# Designing a minibinder against an Actinoplanes homeodomain-like protein

The target is a homeodomain-like domain-containing protein from Actinoplanes.

Target sequence: MTTTRQRGSVPLMQRIRSARLPSPEERLAIRKRARVSREDIARELRAQGIAVTEGAVKWWEKPKAEGGVDPRPDKAILYRRLLEQLQAETAKTRTAQPSA

Starting binder: SAIEELEDDDFLDYDTRSAFVNVYFEAESDEDRERIMKLLEAKFKKVKKAYEELFEKFEKEGKEDSEEYKEARREFSQAYAVLRNLLKDYYESR

In silico complex, binder last:
């Protein structure tokens, strides 16, 4: 908005795409299963052109009851895609060499 | 700016809480982090007063089982958790 800040008015399609983000607990589980650090996540997202710190990733993984938050919608698109890639990679590892 | 956008809000819903946390971790200076935390505290004080009035009304009318009351309680609790935990991070990082 060029003259007035819009409150809670992200475009509908961005909200739909953001609604597909897994729960904070599942985000944590996906990362842990992939054996990557929060800094690894932040670094990859920065490489894709968004400003993200390890601290922000920590808060994206917190339960809402503990004050956890979602990334902004533009960041959420890239973060969801990265999480999906990690899930796919760990699924291949689990199928080929089950460790759980 | 992102900080000025936060200043214009009169409430602290999930999207606003998310913006505060994200902008806090995007901040490049301790001065900006302090400004963000002071703004969050000020907004929470207003929000807390509004929620306390809402809770009193619902409780006086015996509507504590309503979905509106339960959602308001959850929203307030989550807003308080953001404030408390982000303040802890802020003071521990000083």
């Amino acid at each position: 908005m060029t003259t007035t800040r819009q409150r809670g008015s992200v475009p509908l399609m961005q909200r739909i795409r953001s609604a597909r983000l897994p729960s904070p607990e599942e985000r944590l589980a996906i990362r842990k299963r992939a054996r990557v650090s929060r800094e690894d996540i932040a670094r990859e997202l920065r490489a894709q052109g968004i400003a993200v710190t390890e601290g922000a990733v920590k808060w994206w993984e917190k339960p809402k009851a503990e004050g956890g938050v979602d990334p902004r919608p533009d960041k959420a698109i890239l973060y969801r895609r990265l999480l999906e890639q990690l899930q796919a990679e760990t699924a291949k590892t689990r199928t080929a060499q089950p460790s759980a | 700016s992102a900080i000025e956008e936060l200043e214009d809000d009169d409430f602290l819903d999930y999207d606003t809480r998310s913006a505060f946390v994200n902008v806090y971790f995007e901040a490049e200076s301790d001065e900006d982090r302090e400004r963000i935390m002071k703004l969050l505290e000020a907004k929470f004080k207003k929000v807390k007063k509004a929620y306390e009035e809402l809770f009193e009304k619902f409780e006086k009318e015996g509507k504590e089982d309503s979905e509106e009351y339960k959602e308001a309680r959850r929203e307030f609790s989550q807003a308080y958790a953001v404030l408390r935990n982000l303040l802890k991070d802020y003071y521990e990082s000083r």

None of these binders was made or tested, so every structure and binding effect described here is a prediction.

## Helices 2 and 4 of the binder

Step 1 introduced p.Asp89Glu, which was predicted to be highly beneficial for binding. The starting design had no reliable placement on the target. With glutamate at this helix 4 position, the binder docked, and Glu89 formed a salt bridge with target Lys58 while resting against target Trp59. The extra methylene probably supplied the reach to do both. This became the best design so far.

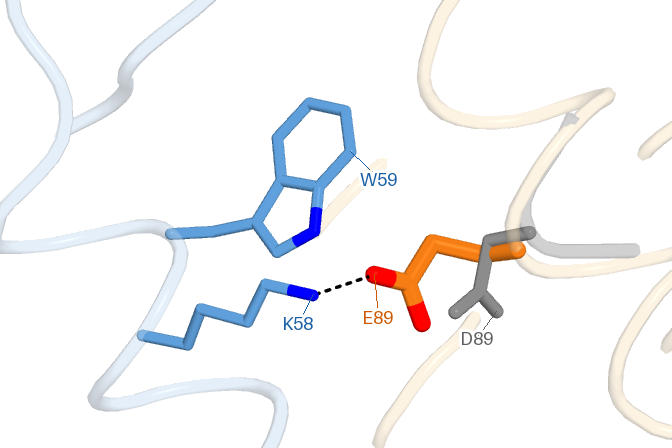
The p.Asp89Glu mutation near target Lys58 and Trp59, with the old side chain gray, the new one orange and target residues blue. Throughout, dashed lines are the polar contacts of just the one model drawn; a bond that most other predictions lack is treated as absent in the text.

In step 2, the p.Glu26Ile + p.Gln78Leu + p.Leu86Gln variant had a much weaker predicted interaction. Binder Glu26, on helix 2, had paired with target Arg72 and Lys75, while Gln78 and Leu86, on helix 4, had lain against target Lys64 and Trp59. The variant could not be placed with confidence. Losing a charge partner or putting an amide beside the tryptophan could each have hurt, but their effects were not separated.

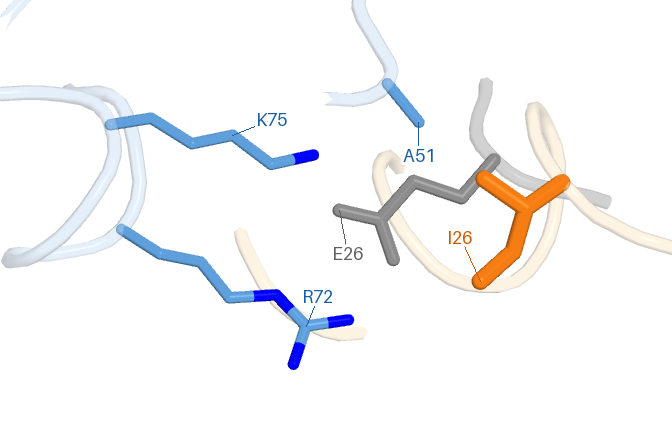
The p.Glu26Ile mutation, with target Ala51, Arg72 and Lys75.

With the best design so far as the baseline, step 3's p.Val82Ser sharply lowered predicted affinity. Binder Val82 had sat against Gly67 in a target loop, and with serine no convincing complex emerged. Glycine leaves its backbone exposed, and valine's methyl groups probably covered it in a way that a small polar side chain could not.

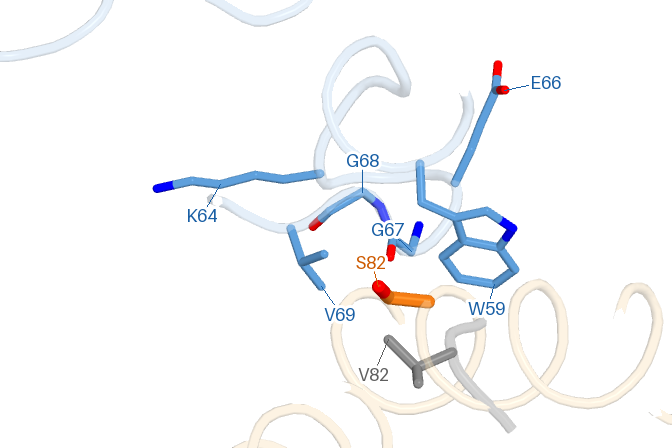
The p.Val82Ser mutation beside target Glu66, Gly67 and Gly68.

Step 4 brought p.Ala2Gly + p.Arg17Met + p.Val23Ile, and the predicted verdict was much worse. Binder Ala2, on helix 1, and Val23 had only grazed target Arg72, as Arg17 had grazed target Val69. Such light contacts did not explain why the variant lacked a dependable binding mode.

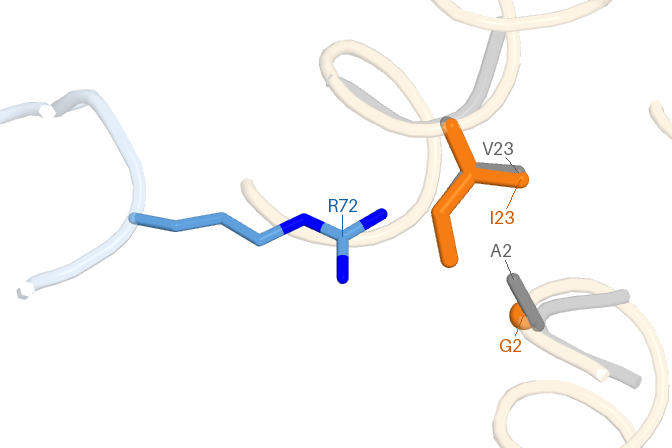
The p.Val23Ile and p.Ala2Gly mutations, with target Arg72.

In step 5, p.Phe25Tyr + p.Gln78Arg + p.Glu89Ser was predicted to be very detrimental. Binder Phe25 had covered target Gly55, Ala56 and Trp59, Gln78 had touched target Lys64, and Glu89 had engaged target Lys58 and Trp59. The docking became uncertain. Serine could not keep the salt bridge, arginine brought like charges together, and tyrosine added a hydroxyl at a largely nonpolar patch, so any of them might have contributed.

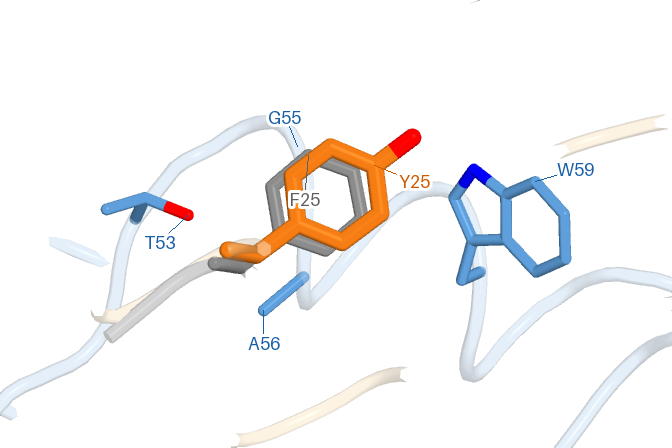
The p.Phe25Tyr mutation, with target Thr53, Gly55, Ala56 and Trp59.

## Along the target loop from Lys64 to Arg72

In step 6's p.Ser18Asn variant, the modelled interaction was weakened. Like serine, asparagine at this helix 2 position touched target Val69, and it added a hydrogen bond to the backbone of target Asp70. However, binder Tyr14 lost its contact with Val69. The larger side chain may have disturbed the local fit by more than the new bond repaid.

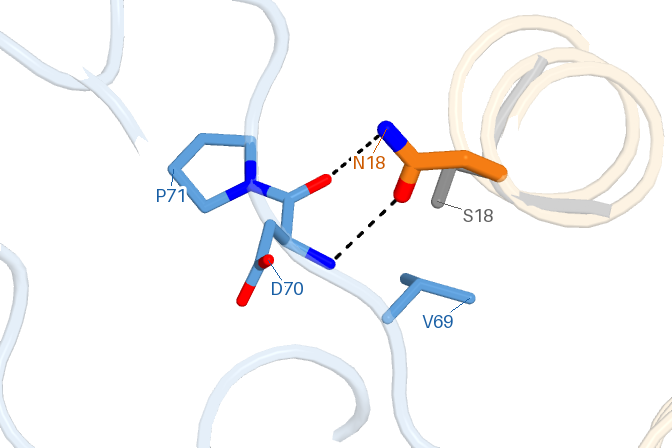
The p.Ser18Asn mutation, with target Val69, Asp70 and Pro71.

Against the best design so far, p.Ala81Thr in step 7 greatly reduced predicted affinity. Both alanine and threonine at this helix 4 site lay against target Glu66, so the contacts offered no explanation. Threonine's branched side chain is bulkier and less favorable in a helix, which may have mattered.

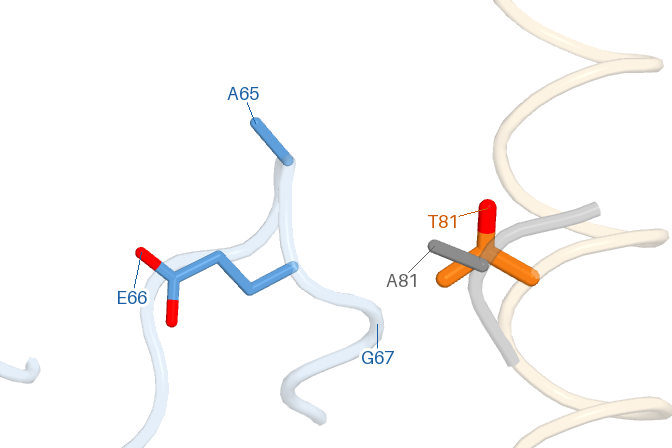
The p.Ala81Thr mutation, with target Ala65, Glu66 and Gly67.

In a word, step 8's p.Tyr14Phe + p.Arg17Gln + p.Gln78Thr was predicted to be worse. Binder Phe14 kept tyrosine's packing on target Lys64, Val69 and Asp70 but lost its hydrogen bonds to Asp70. Gln17 brushed target Val69 as arginine had, and Thr78 made less contact with Lys64 than glutamine. Binder Glu26 also lost its salt bridge to target Arg72. No single mutation could be blamed.

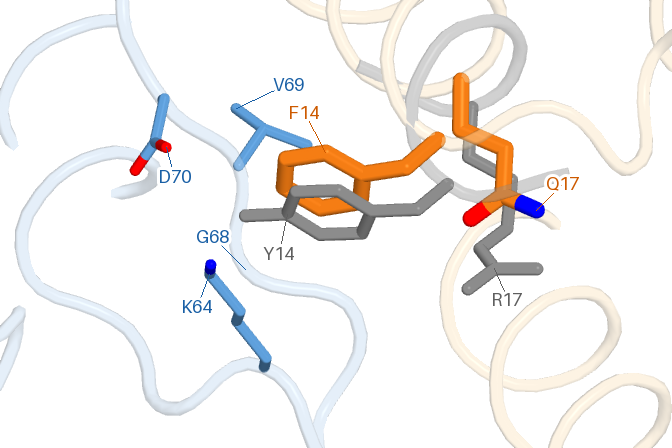
The p.Tyr14Phe and p.Arg17Gln mutations, with target Lys64, Val69 and Asp70.

## Around target Arg72, Lys75 and Trp59

Applied in step 9, p.Asn22Asp + p.Gln78Glu + p.Tyr90Trp was predicted to benefit binding. Binder Asn22 had hydrogen-bonded to target Trp60 and the Asp70 backbone and leaned on Arg72. Asp22 instead formed salt bridges with target Arg72 and Lys75. Binder Glu78 still lay against target Lys64, and position 90 had no lasting contact before or after.

The binder also shifted. Its Ala19 met target Arg72, and its Phe25 exchanged target Ala56 for Thr53, while Tyr14 lost a hydrogen bond to Asp70 and Glu26 its salt bridge to Arg72. Better charge matching was a plausible reason for the gain, though no mutation was isolated. All three were carried forward in the best design so far.

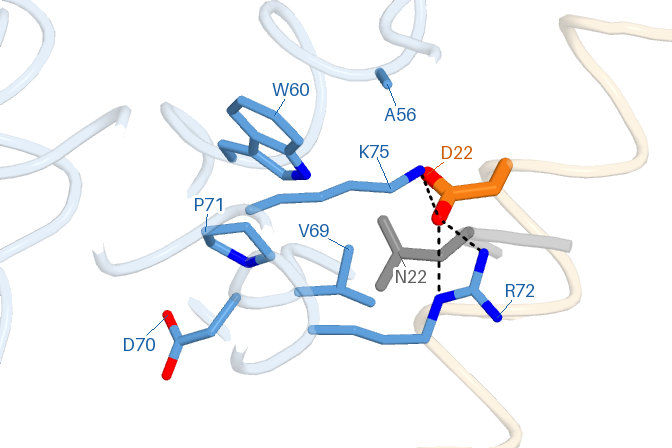
The p.Asn22Asp mutation, with target Trp60, Asp70, Arg72 and Lys75.

In the p.Asp22Ala + p.Phe25Arg + p.Asn85Arg variant of step 10, the computed interaction was severely weakened. The mutations removed the acid facing target Arg72 and Lys75, the ring over target Thr53, Gly55 and Trp59, and an asparagine that had touched Trp59 and hydrogen-bonded to the target's Glu66 backbone. No trustworthy arrangement remained. Together they made the binder more positive, probably a poor match for these basic surroundings.

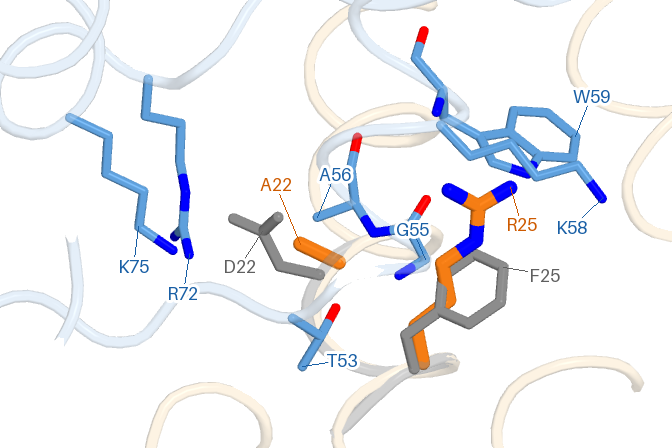
The p.Asp22Ala and p.Phe25Arg mutations, with target Lys58, Trp59, Arg72 and Lys75.

Relative to the best design so far, step 11's p.Phe25His lowered predicted affinity. Histidine kept phenylalanine's contacts with target Thr53, Gly55 and Trp59. Binder Val82 even gained packing on Trp59, and binder Glu89 a hydrogen bond to it. The contacts alone therefore did not explain the decline, but a smaller, more polar ring may have covered this patch less effectively.

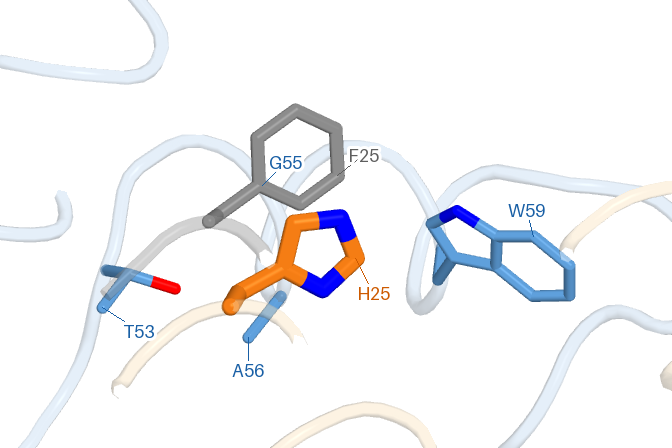
The p.Phe25His mutation, with target Thr53, Gly55 and Trp59.

Step 12 tried p.Val21Met, and the prediction was far worse. Methionine touched target Trp59 and Val69, as valine had, but binder Ser18 came off Val69 and binder Ala19 off target Arg72. Older contacts returned, with binder Tyr14, Phe25 and Glu26 meeting target Asp70, Ala56 and Arg72, respectively. The longer side chain seemed to have nudged helix 2 out of its seat.

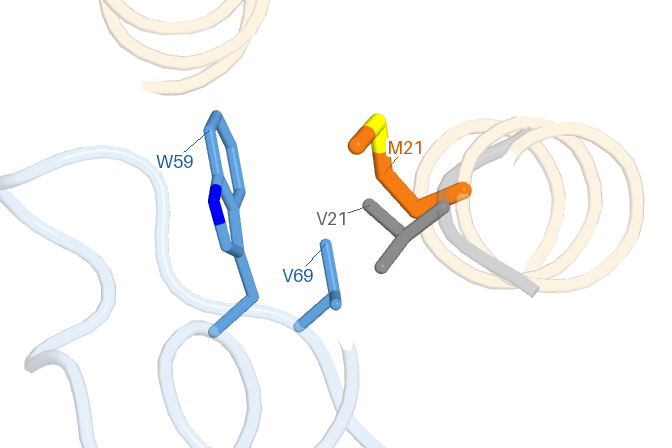
The p.Val21Met mutation, with target Trp59 and Val69.

In step 13, p.Asp22Glu + p.Phe25His + p.Ala81Gln was predicted to harm binding greatly. Gone were the binder's aspartate at target Arg72 and Lys75, its phenylalanine at target Trp59 and its alanine at target Glu66, and the variant found no settled position. Histidine alone had cost less, suggesting that the longer acid, the larger residue at 81 or the combination added to the damage.

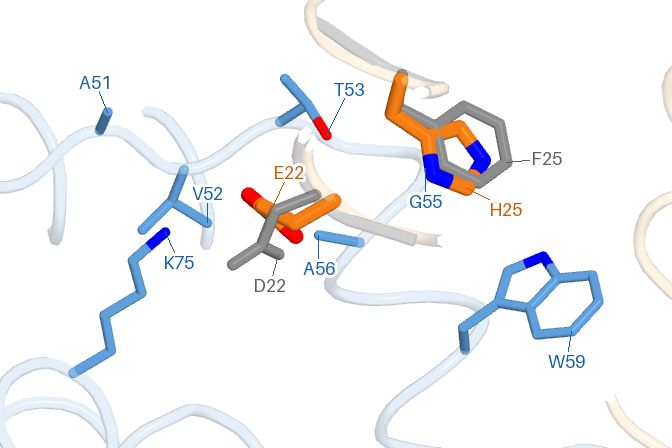
The p.Asp22Glu and p.Phe25His mutations, with target Thr53, Trp59 and Lys75.

In step 14's p.Asp22Ser variant, the predicted interaction was much weaker. Serine only skimmed target Arg72 and Lys75, where aspartate had formed salt bridges. Binder Tyr14 regained a hydrogen bond to target Asp70, and Phe25 its contact with target Ala56, without making up the loss. This single mutation supported the idea that the charge pairing at position 22 mattered.

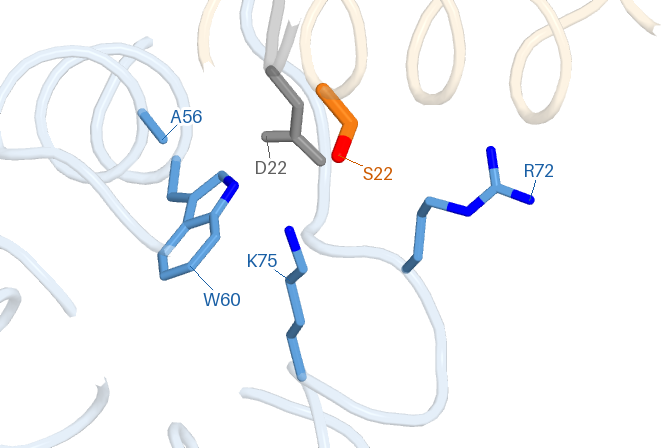
The p.Asp22Ser mutation, with target Trp60, Arg72 and Lys75.

## Helix 4, from target Gly67 to Lys58

Compared with the best design so far, p.Val82Ala in step 15 cut predicted affinity steeply. Valine had rested on target Gly67, and with alanine the binder's placement was unresolved. Because alanine is nonpolar, serine's earlier result was unlikely to reflect polarity alone. The site appeared to need valine's bulk.

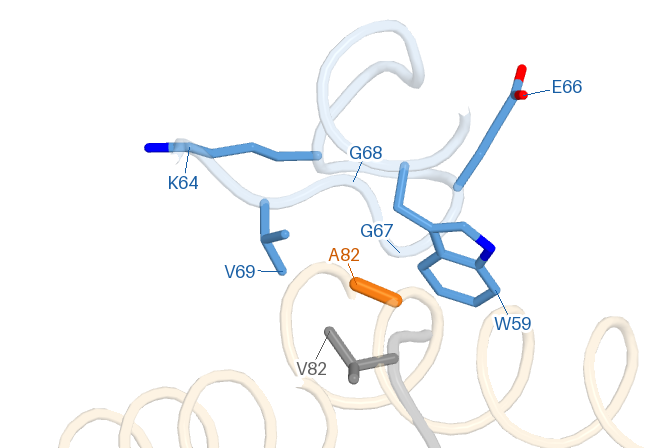
The p.Val82Ala mutation beside target Glu66, Gly67 and Gly68.

Summed up briefly, step 16's p.Ser18Ala + p.Ala81Val + p.Glu89Asp was predicted to be much worse. Binder Ser18 had by then been touching target Val69 and hydrogen-bonding to the Asp70 backbone, Ala81 had met target Glu66, and Glu89 had paired with target Lys58. No credible complex was modelled. Restoring Asp89 undid step 1, although the lost hydroxyl and the branched residue at 81 were also suspects.

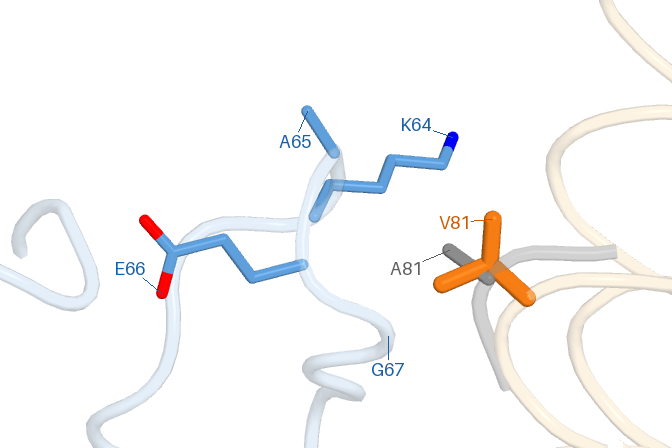
The p.Ala81Val mutation, with target Lys64, Ala65, Glu66 and Gly67.

Applied in step 17, p.Glu89Met was predicted to be strongly detrimental. Methionine lay against target Trp59 but could not replace the salt bridge to target Lys58, and binder Phe25 slid from target Thr53 to Ala56. Aspartate had offered charge without length, and methionine length without charge, so position 89 appeared to need both.

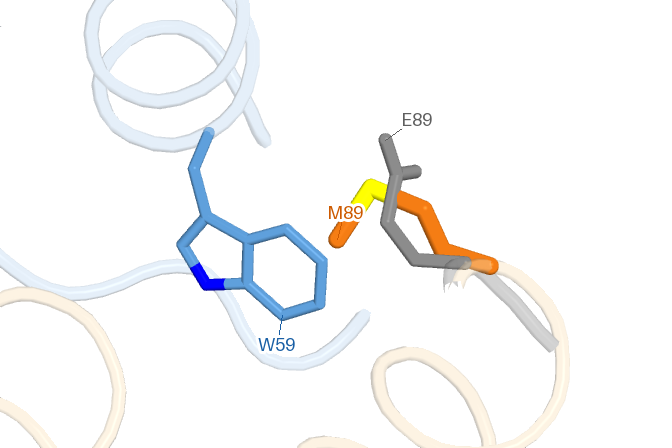
The p.Glu89Met mutation, with target Trp59.

## The edges of the interface on helix 2

In the p.Tyr14Glu variant of step 18, the modelled interaction was strengthened. Binder Tyr14 had packed on target Asp70 and hydrogen-bonded to its backbone, whereas glutamate merely brushed target Thr3. Binder Ala81 also lost contact with target Glu66. These changes did not account for the gain, though an added acid may have suited the target's arginine-bearing N-terminal segment. This became the best design so far.

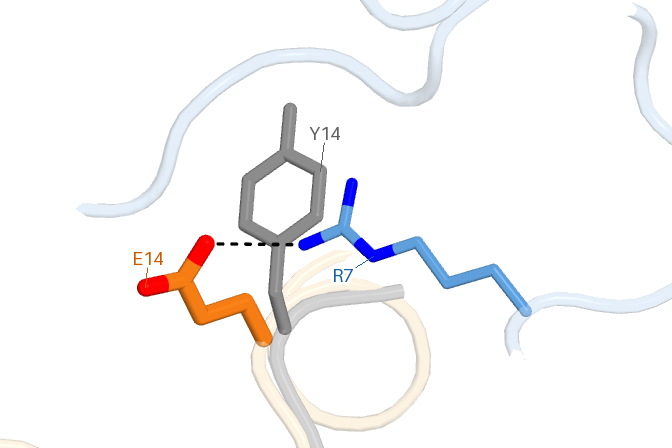
The p.Tyr14Glu mutation, with target Arg7.

With that design as the baseline, p.Val23Tyr in step 19 left predicted affinity about the same. Valine had made no persistent target contact, while tyrosine hydrogen-bonded to target Arg72, and binder Ala81 again touched target Glu66. A hydrogen bond at the rim may have gained little over one to water. The mutation was not kept.

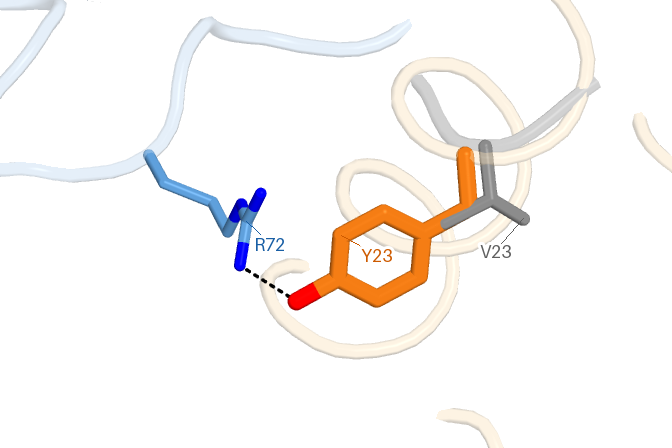
The p.Val23Tyr mutation, with target Arg72.

## What the target wants from a binder

The best design overall came from step 18 and carried p.Tyr14Glu + p.Asn22Asp + p.Gln78Glu + p.Asp89Glu + p.Tyr90Trp. It had a confidently modelled interface and was predicted to bind far better than the start.

Final binder: SAIEELEDDDFLDEDTRSAFVDVYFEAESDEDRERIMKLLEAKFKKVKKAYEELFEKFEKEGKEDSEEYKEARREFSEAYAVLRNLLKEWYESR

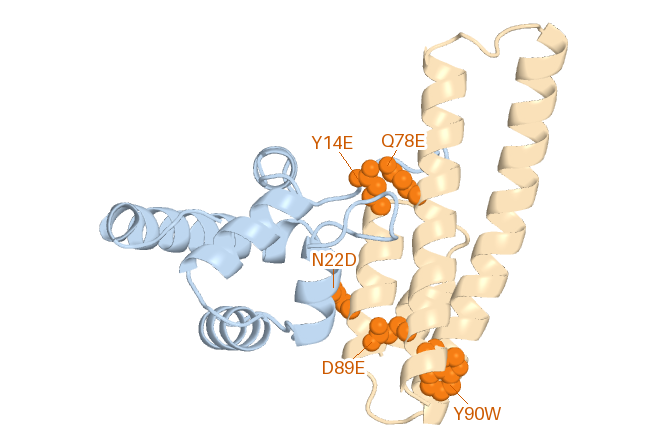
The final complex, with the target pale blue, the binder pale orange and side chains that differ from the start as orange spheres.

The predictions favored well-placed acids facing the target's basic residues, above all binder Asp22 at Arg72 and Lys75, and binder Glu89 at Lys58. Binder Asp9 and Asp13 also paired with target Arg5, and Glu78 lay against target Lys64, though none of these was tested alone. Glutamate was preferred to tyrosine at binder position 14, despite making little contact.

They also favored a close-fitting nonpolar center. Binder Val21, Phe25 and Leu86 gathered around target Trp59, with Val21 also reaching target Val69, and Val82 covered target Gly67. Small residues suited binder positions 18 and 81, with Ser18 bonding to the target's Asp70 backbone. Binder Asn85 bonded to the Glu66 backbone and Ala19 rested on Arg72, but neither was varied alone.

The changes the predictions disfavored were removing the charge at binder position 22 or 89, shortening Glu89, shrinking Val82, enlarging Ser18, Val21 or Ala81, and making the ring at 25 more polar. Extra contacts did not by themselves raise predicted affinity, and matching size and charge to each site appeared to matter more.